The site on this target, an ArsR/SmtB family transcription factor from Methanosarcina, poses a problem of mixed chemistry. Its helices expose aromatic and aliphatic side chains next to serines, amides and lysines. A binder has to cover the nonpolar surface while leaving the neighbouring polar groups with either a partner or access to water.

Target sequence: MTSKKASEIFSALGHPIRLKIAYFLSQRDHCVCELIFKLNERQNLVSHHLAILKNCGIIEAYNSSKWRFYRLNSEFAGILKTISQVQNKKLE

Starting minibinder, 87 residues: DQMYVELAQNPDLLIAYKLGLLPRVLAKAEERAKARGVDVNEEKMRVAVEYFANNGDAFKGVAEAKSPEEAGEAVQRHVERWERYLQ

Modelled complex:
Amino acid sequence: MTSKKASEIFSALGHPIRLKIAYFLSQRDHCVCELIFKLNERQNLVSHHLAILKNCGIIEAYNSSKWRFYRLNSEFAGILKTISQVQNKKLE
Amino acid sequence: DQMYVELAQNPDLLIAYKLGLLPRVLAKAEERAKARGVDVNEEKMRVAVEYFANNGDAFKGVAEAKSPEEAGEAVQRHVERWERYLQ
């Protein structure tokens, strides 16, 4: 991984909403409506942060039935495992 | 000095080093939260967000460096910032 790509990835995770999205997706894939509900944020704001994460390659979108789903890019499993440890304690 | 230059030239090693430090950073955040009487999980989240933002800045400094020495200095500044936090 290049230093520039690493910079973009870590900077994208340096936002509370995006860090929460990464945490939720580290547990399982989510549709956009689940993320909106769990984040308790407006749809446009959630979509904005999803686009940022997708554009730097942290997450991927796919369609299943009539729903748009998101999942983690497998390359970042180790990074997101560390995030999951932080967020699991918050959710307790 | 030489450690920082090596880390700057090996992005995967720098990633591992920075992520390896994260548990100590979070343990310090928990210690400080308890001492101040603030919510531990909120403080750990706040510190984690800042830590990830600072990691991005370190890698940006390495990517923009014009010499191995400049890249090493970029790594050193970010490592020393978080080492001071751990004191």

All structures and binding effects described here are computed, and none has been measured.

In the starting model, binder helix 2 lies against target Phe10, Ile79, Thr82 and Val86. Binder helix 3 runs from target Lys90, past Leu19 and Phe10, to Ser3. Each mutant carries one binder mutation and is compared with the baseline, the best design up to that point.

## Mutant 1: M45E

M45E is predicted to be severely damaging. Binder Met45, in helix 3, rests against target Pro16, Leu19, Lys20 and Gln87, and with glutamate the complex has no reliable modelled arrangement. Although Lys20 offers a positive charge, placing a carboxylate beside proline and leucine probably costs too much in lost hydration.

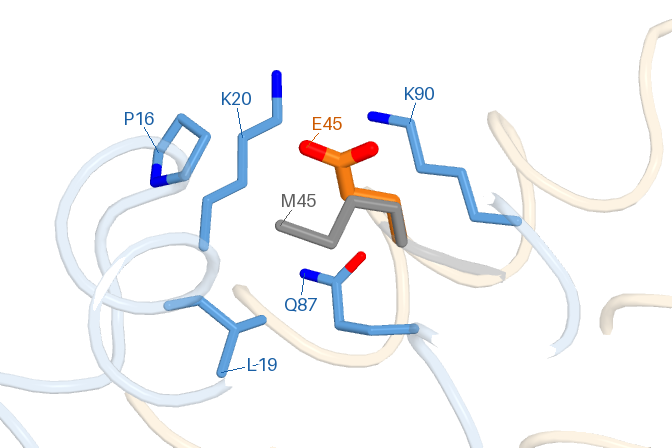
M45E overlaid on the baseline pose, with the old side chain in gray, the new one in orange, and target Pro16, Leu19, Lys20, Gln87 and Lys90 in blue. In every panel, a dashed line is a polar contact in that particular model; a bond that most other predictions lack is treated as absent in the text.

## Mutant 2: E42Y

With E42Y, predicted binding is greatly improved. Binder Glu42, in helix 3, forms a salt bridge with target Lys90, whereas the tyrosine has no persistent partner on the target. Elsewhere, binder Ile15 reaches target Ile79, and binder Asn41 settles against target Asn88 and hydrogen-bonds to its backbone. Binder Met45 loses contact with target Pro16.

The benefit therefore seems indirect: giving up the salt bridge may let the binder seat itself more favorably. E42Y is carried into the baseline.

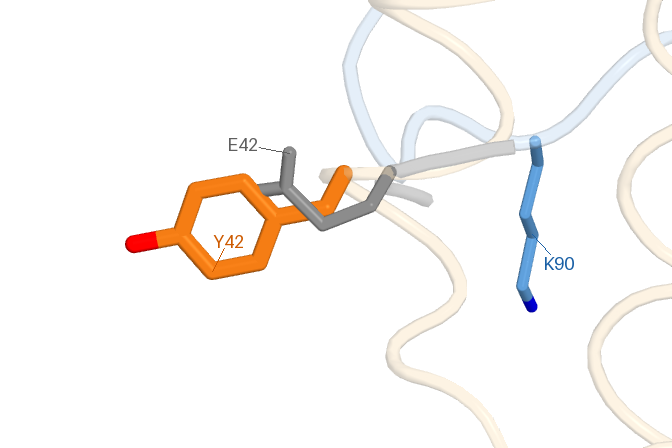
E42Y shown with target Lys90.

## Mutant 3: R77E

The R77E mutant is predicted to bind far worse. Binder Arg77, in helix 4, makes no lasting contact with the target, yet the mutant cannot be placed with confidence. Contacts do not explain this, though the charge reversal might disturb the binder's own fold.

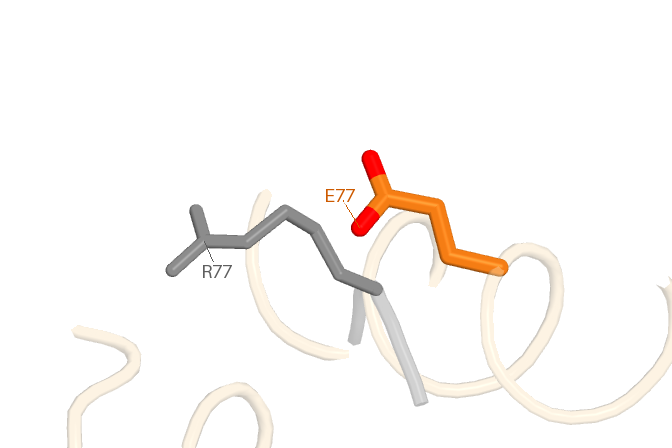
R77E overlaid on the baseline pose, with no target residue near enough to draw.

## Mutant 4: K60E

K60E sharply reduces predicted binding. Binder Lys60, in helix 3, only grazes target Ser7, and the glutamate version has no well-defined docking position. So faint a contact hardly accounts for the loss, which may instead reflect removal of the positive charge.

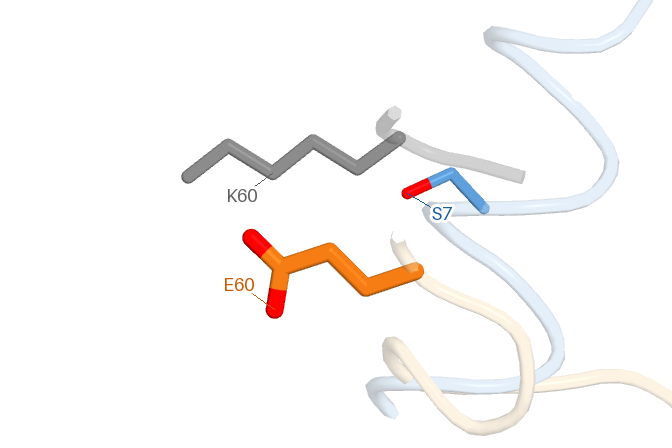
K60E overlaid on the baseline pose beside target Ser7.

## Mutant 5: E30H

The modelled interface deteriorates severely with E30H. Binder Glu30, in helix 2, sits at the rim and just brushes target Asn88. With a largely neutral histidine ring in place of the carboxylate, the binder's placement becomes uncertain, for reasons the contacts leave open.

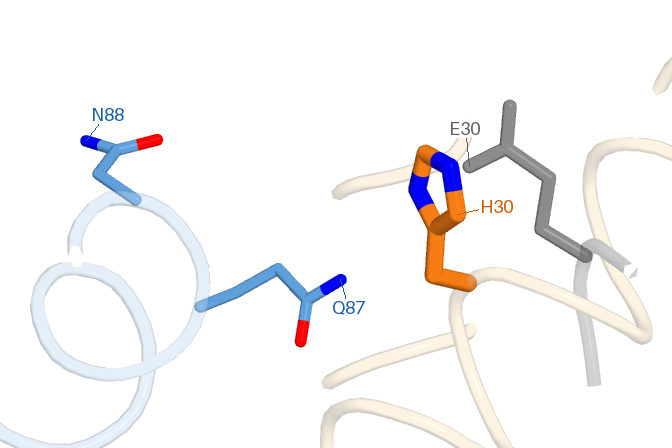
E30H shown with target Gln87 and Asn88.

## Mutant 6: P23E

P23E is predicted to bind much more weakly. Binder Pro23, in helix 2, lightly touches target Gln85, and the glutamate makes a similarly faint contact with target Val86. The clearer changes lie further away: binder Leu26 leaves target Gln85, and binder Asn41 loses both its packing and its backbone hydrogen bond with target Asn88.

Proline restricts backbone geometry, so replacing it may shift helix 2 and loosen this end of the interface.

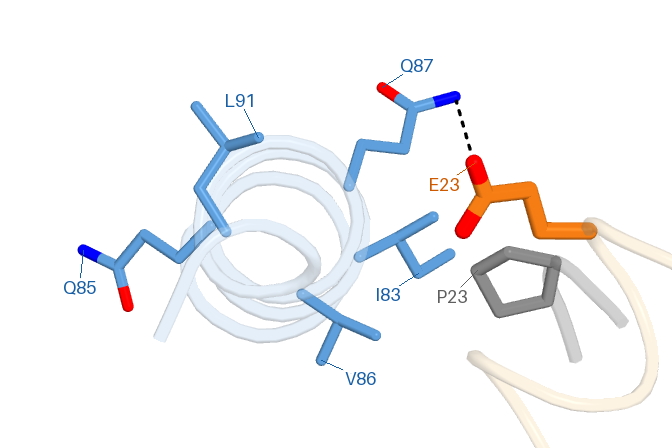
P23E shown with target Ile83, Gln85, Val86, Gln87 and Leu91.

## Mutant 7: N41D

For N41D, predicted binding is greatly reduced. Binder Asn41, in helix 3, lies against target Asn88 and hydrogen-bonds to its backbone, while the mutant yields no dependable complex. Aspartate has nearly the same shape, but it is charged and lacks the amide's hydrogen-bond donor. Either difference could make it a poor match for this target loop.

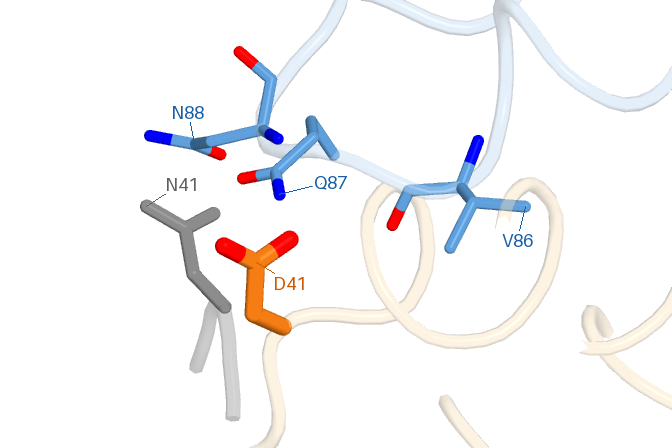
N41D overlaid on the baseline pose beside target Val86, Gln87 and Asn88.

## Mutant 8: E30N

E30N is predicted to be highly damaging. Asparagine could in principle hydrogen-bond with target Asn88, which binder Glu30 only skims, but no convincing binding arrangement emerges. Both asparagine and histidine remove a negative charge and favor helices less than glutamate does, so Glu30 may matter mainly within the binder.

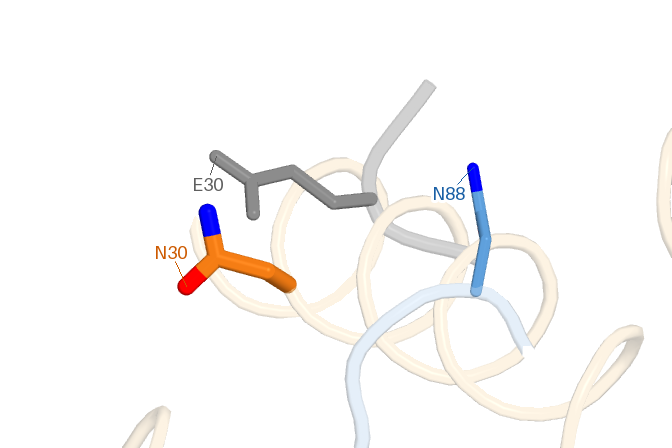
E30N shown with target Asn88.

## Mutant 9: K60L

The K60L mutant is predicted to bind much worse. Leucine replaces the marginal contact between binder Lys60 and target Ser7 with no interaction that can be reliably modelled. Since a neutral side chain fares badly as well as an acidic one, loss of the lysine is a likelier cause than repulsion of an added negative charge.

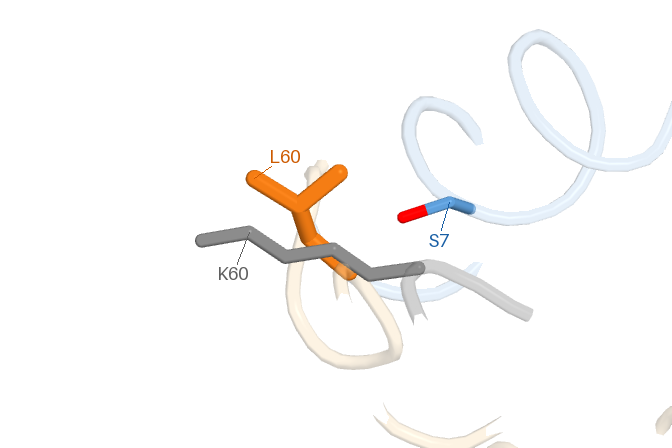
K60L overlaid on the baseline pose beside target Ser7.

## Mutant 10: F52M

F52M causes the modelled interface to deteriorate drastically. Binder Phe52, in the middle of helix 3, nestles among target Phe10, Leu13 and Leu19, and with methionine the binder has no settled position. Hydrophobicity alone appears insufficient here. A flexible chain probably cannot fill this patch as a broad, rigid ring does.

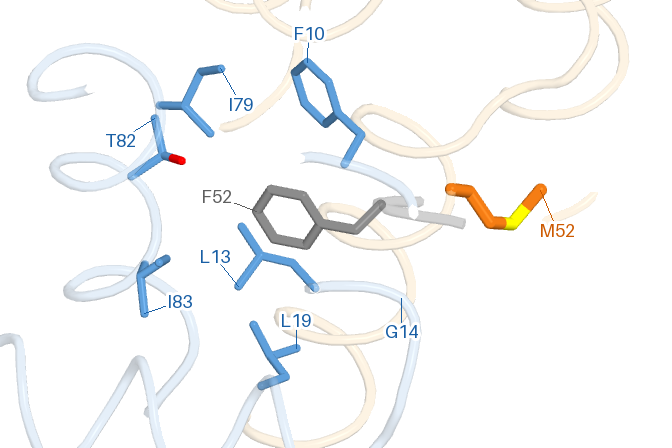
F52M overlaid on the baseline pose among target Phe10, Leu13, Gly14, Leu19, Ile79, Thr82 and Ile83.

## Mutant 11: A63E

With A63E, the binder is predicted to bind far more weakly. Binder Ala63, in helix 3, fits against target Ser3 and Lys4, whereas the mutant's docking is unresolved. Glutamate might pair with the lysine, but the two helices seem to approach too closely for a larger, charged group.

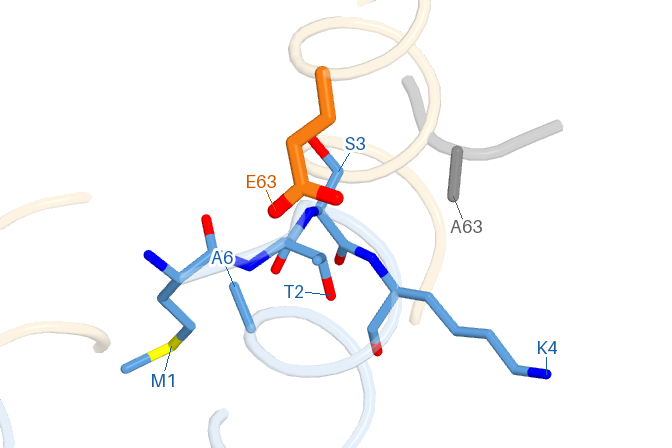
A63E overlaid on the baseline pose beside target Met1, Thr2, Ser3, Lys4 and Ala6.

## Mutant 12: G61A

G61A strongly reduces predicted binding. Binder Gly61, in helix 3, has no regular target partner, yet adding a methyl group leaves the complex poorly defined. The contacts offer no explanation. Alanine usually suits helices, so a local constraint on the binder's packing or backbone is one possibility.

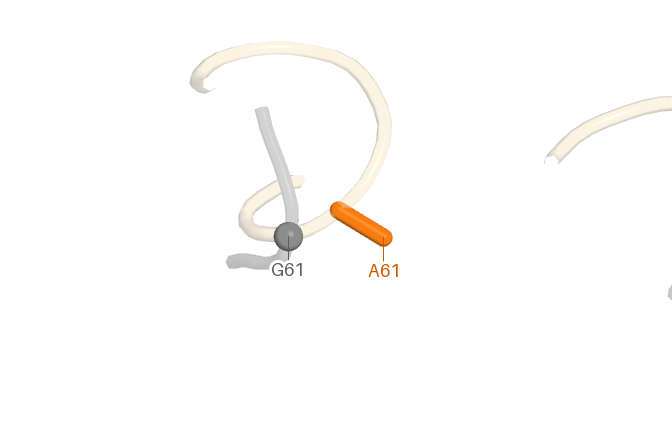
G61A overlaid on the baseline pose, with no target residue within drawing range.

## Mutant 13: N55M

N55M is predicted to be advantageous. At binder position 55, in helix 3, both asparagine and methionine lie against target Phe10. A nonpolar, sulfur-containing chain is plausibly a better neighbour for that ring than an amide, which gives up contact with water when covered.

Further along the helix, binder Lys44 gains a hydrogen bond to target Asn88 and binder Met45 picks up contact with target Gln87, while in helix 2 binder Ile15 loses target Ile79. These adjustments may also contribute. The baseline now carries E42Y/N55M.

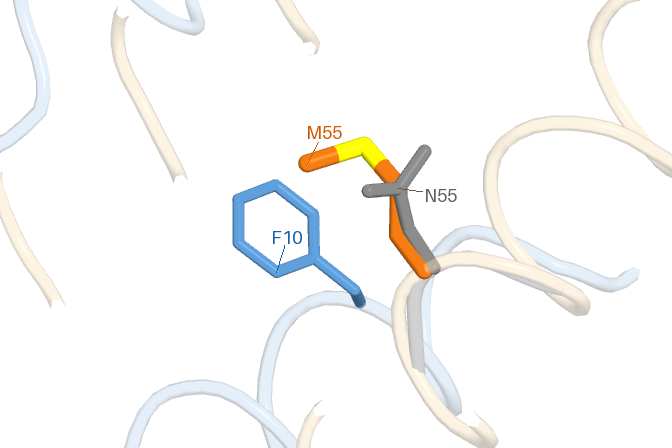
N55M shown with target Phe10.

## Mutant 14: M45E

On the E42Y/N55M baseline, M45E is predicted to bind far worse. Binder Met45 now touches target Leu19, Lys20, Val86 and Gln87, and glutamate again leaves no trustworthy arrangement. The same result in two backgrounds supports the idea that this partly hydrophobic niche disfavors a carboxylate.

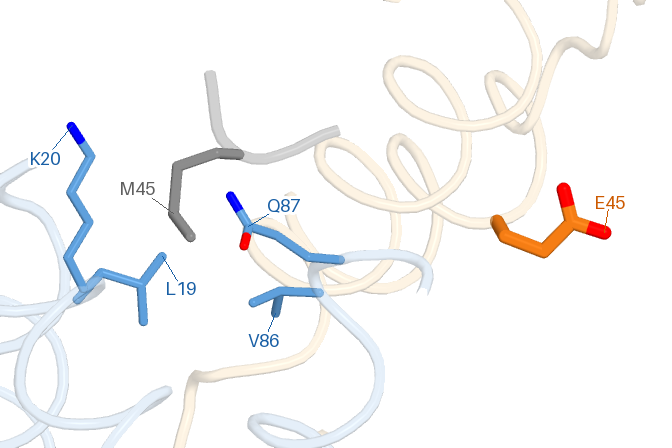
M45E overlaid on the baseline pose beside target Leu19, Lys20, Val86 and Gln87.

## Mutant 15: K60E

Predicted binding is greatly reduced when K60E is added to this baseline. Binder Lys60 still makes only glancing contact with target Ser7, and the mutant's position is again uncertain. The sensitivity persists alongside Met55, with no explanation in the contacts.

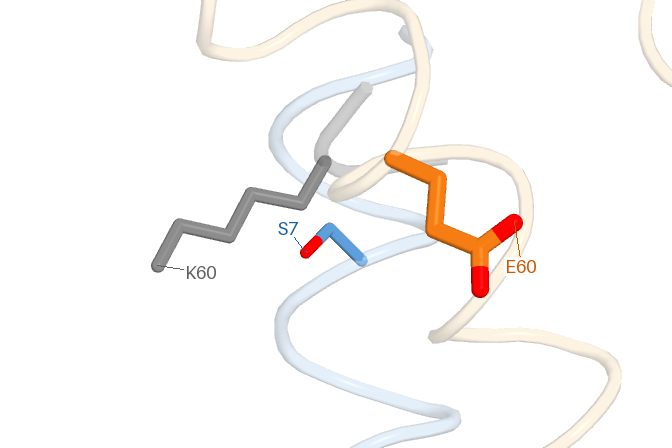
K60E overlaid on the baseline pose next to target Ser7.

## Mutant 16: I15T

I15T is predicted to be very damaging. Binder Ile15, in helix 2, leans on target Met1 and Phe10, while the threonine mutant cannot be docked reliably. Threonine keeps the branched shape but is shorter and bears a hydroxyl, so it probably covers these nonpolar side chains less well.

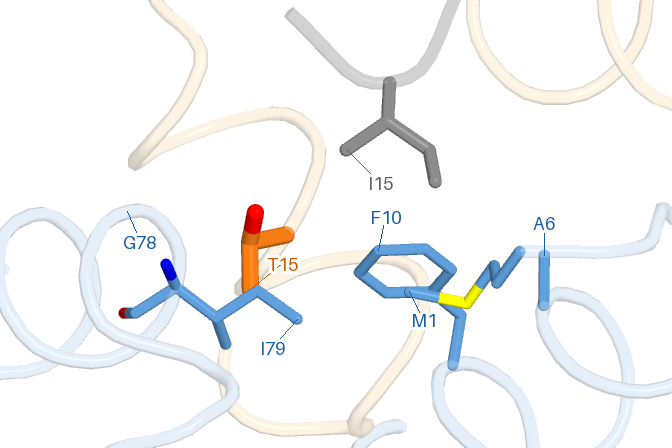
I15T overlaid on the baseline pose among target Met1, Ala6, Phe10, Gly78 and Ile79.

## Mutant 17: A48M

The modelled interface deteriorates sharply with A48M. Binder Ala48, in helix 3, sits against target Val86, and methionine leaves the complex without a clear geometry. Its chemistry suits a valine, so size is the likelier problem: a long chain may hold the helices apart.

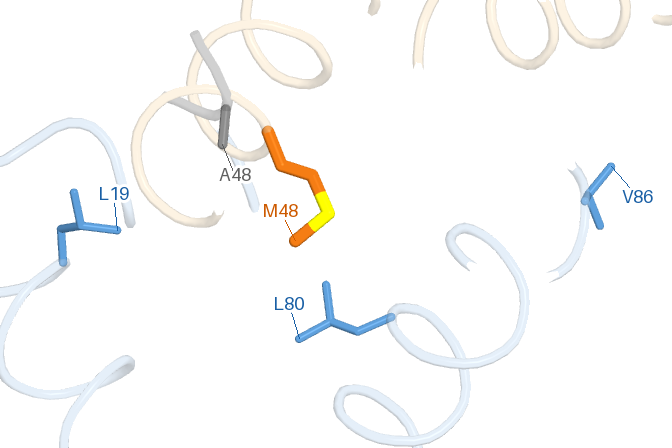
A48M shown with target Leu19, Leu80 and Val86.

## Mutant 18: K60L

Added to E42Y/N55M, K60L is predicted to bind much more weakly. The light touch of binder Lys60 on target Ser7 again gives way to an ill-defined complex. Both replacements behave alike in both backgrounds, suggesting a role for lysine beyond direct contact, perhaps in the binder's charge balance.

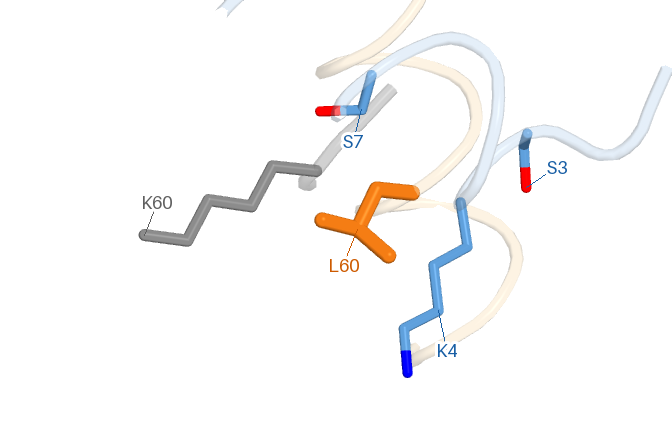
K60L shown with target Ser3, Lys4 and Ser7.

## Mutant 19: K44N

The K44N mutant is predicted to bind worse. Binder Lys44, in helix 3, lies along target Val86 and hydrogen-bonds to target Asn88, whereas asparagine only brushes target Gln87 and Lys90. The shorter chain apparently cannot supply both the nonpolar stem and the reach of lysine.

Binder Pro23 and Phe52 gain contacts with target Val86 and Ile83, respectively. However, binder Leu19, Leu26 and Asn41 lose theirs with target Thr82, Gln85 and Gln87, in that order.

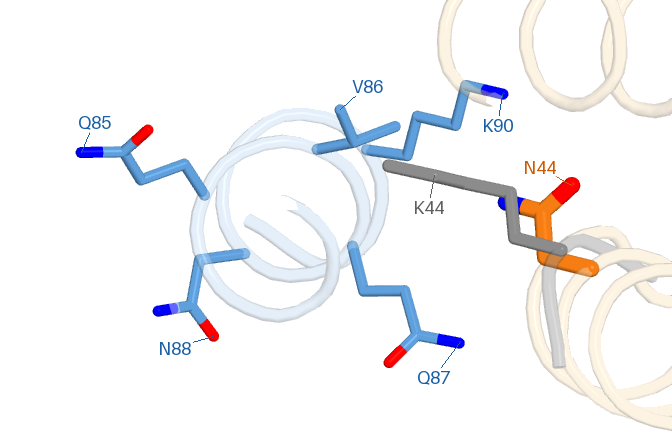
K44N shown with target Gln85, Val86, Gln87, Asn88 and Lys90.

## The resulting design

The best design overall is E42Y/N55M. It is predicted to bind far better than the starting minibinder, and its interface is modelled with confidence.

Final sequence: DQMYVELAQNPDLLIAYKLGLLPRVLAKAEERAKARGVDVNYEKMRVAVEYFANMGDAFKGVAEAKSPEEAGEAVQRHVERWERYLQ

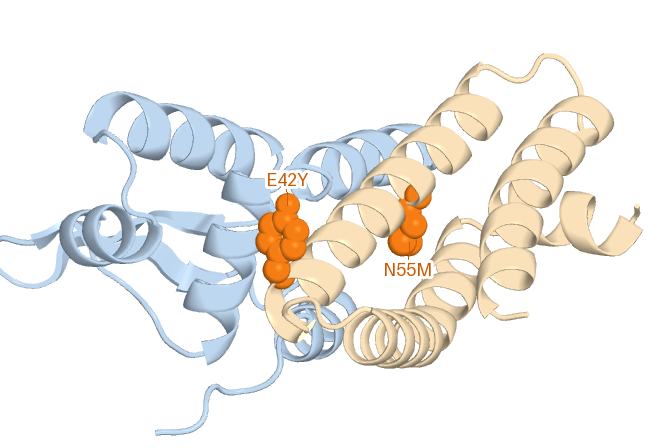
The whole final complex, with the target in pale blue, the binder in pale orange and the mutated side chains, Tyr42 and Met55, as orange spheres.

## What the target wants from a binder

The predictions favor nonpolar cover around target Phe10 and Leu19: an aromatic ring at binder position 52, isoleucine at 15 and methionines at 45 and 55. Binder Phe59, Val49 and leucines 19, 22 and 26 extend this surface, although they were not varied. Small side chains are favored at close approaches, with binder Ala48 against target Val86 and Ala63 against target Ser3 and Lys4.

At target Asn88, the models favor hydrogen bonds from a neutral amide at binder position 41 and a long lysine at 44. At binder position 42, tyrosine is preferred to glutamate even though it forfeits a salt bridge.

The predictions argue against adding acidic groups at binder positions 41, 45 and 63, even where a target lysine is close, and against threonine at 15 or extra bulk at 48. They also favor keeping binder Pro23, Glu30, Lys60, Gly61 and Arg77, which touch the target little or not at all but tolerate none of the replacements tried.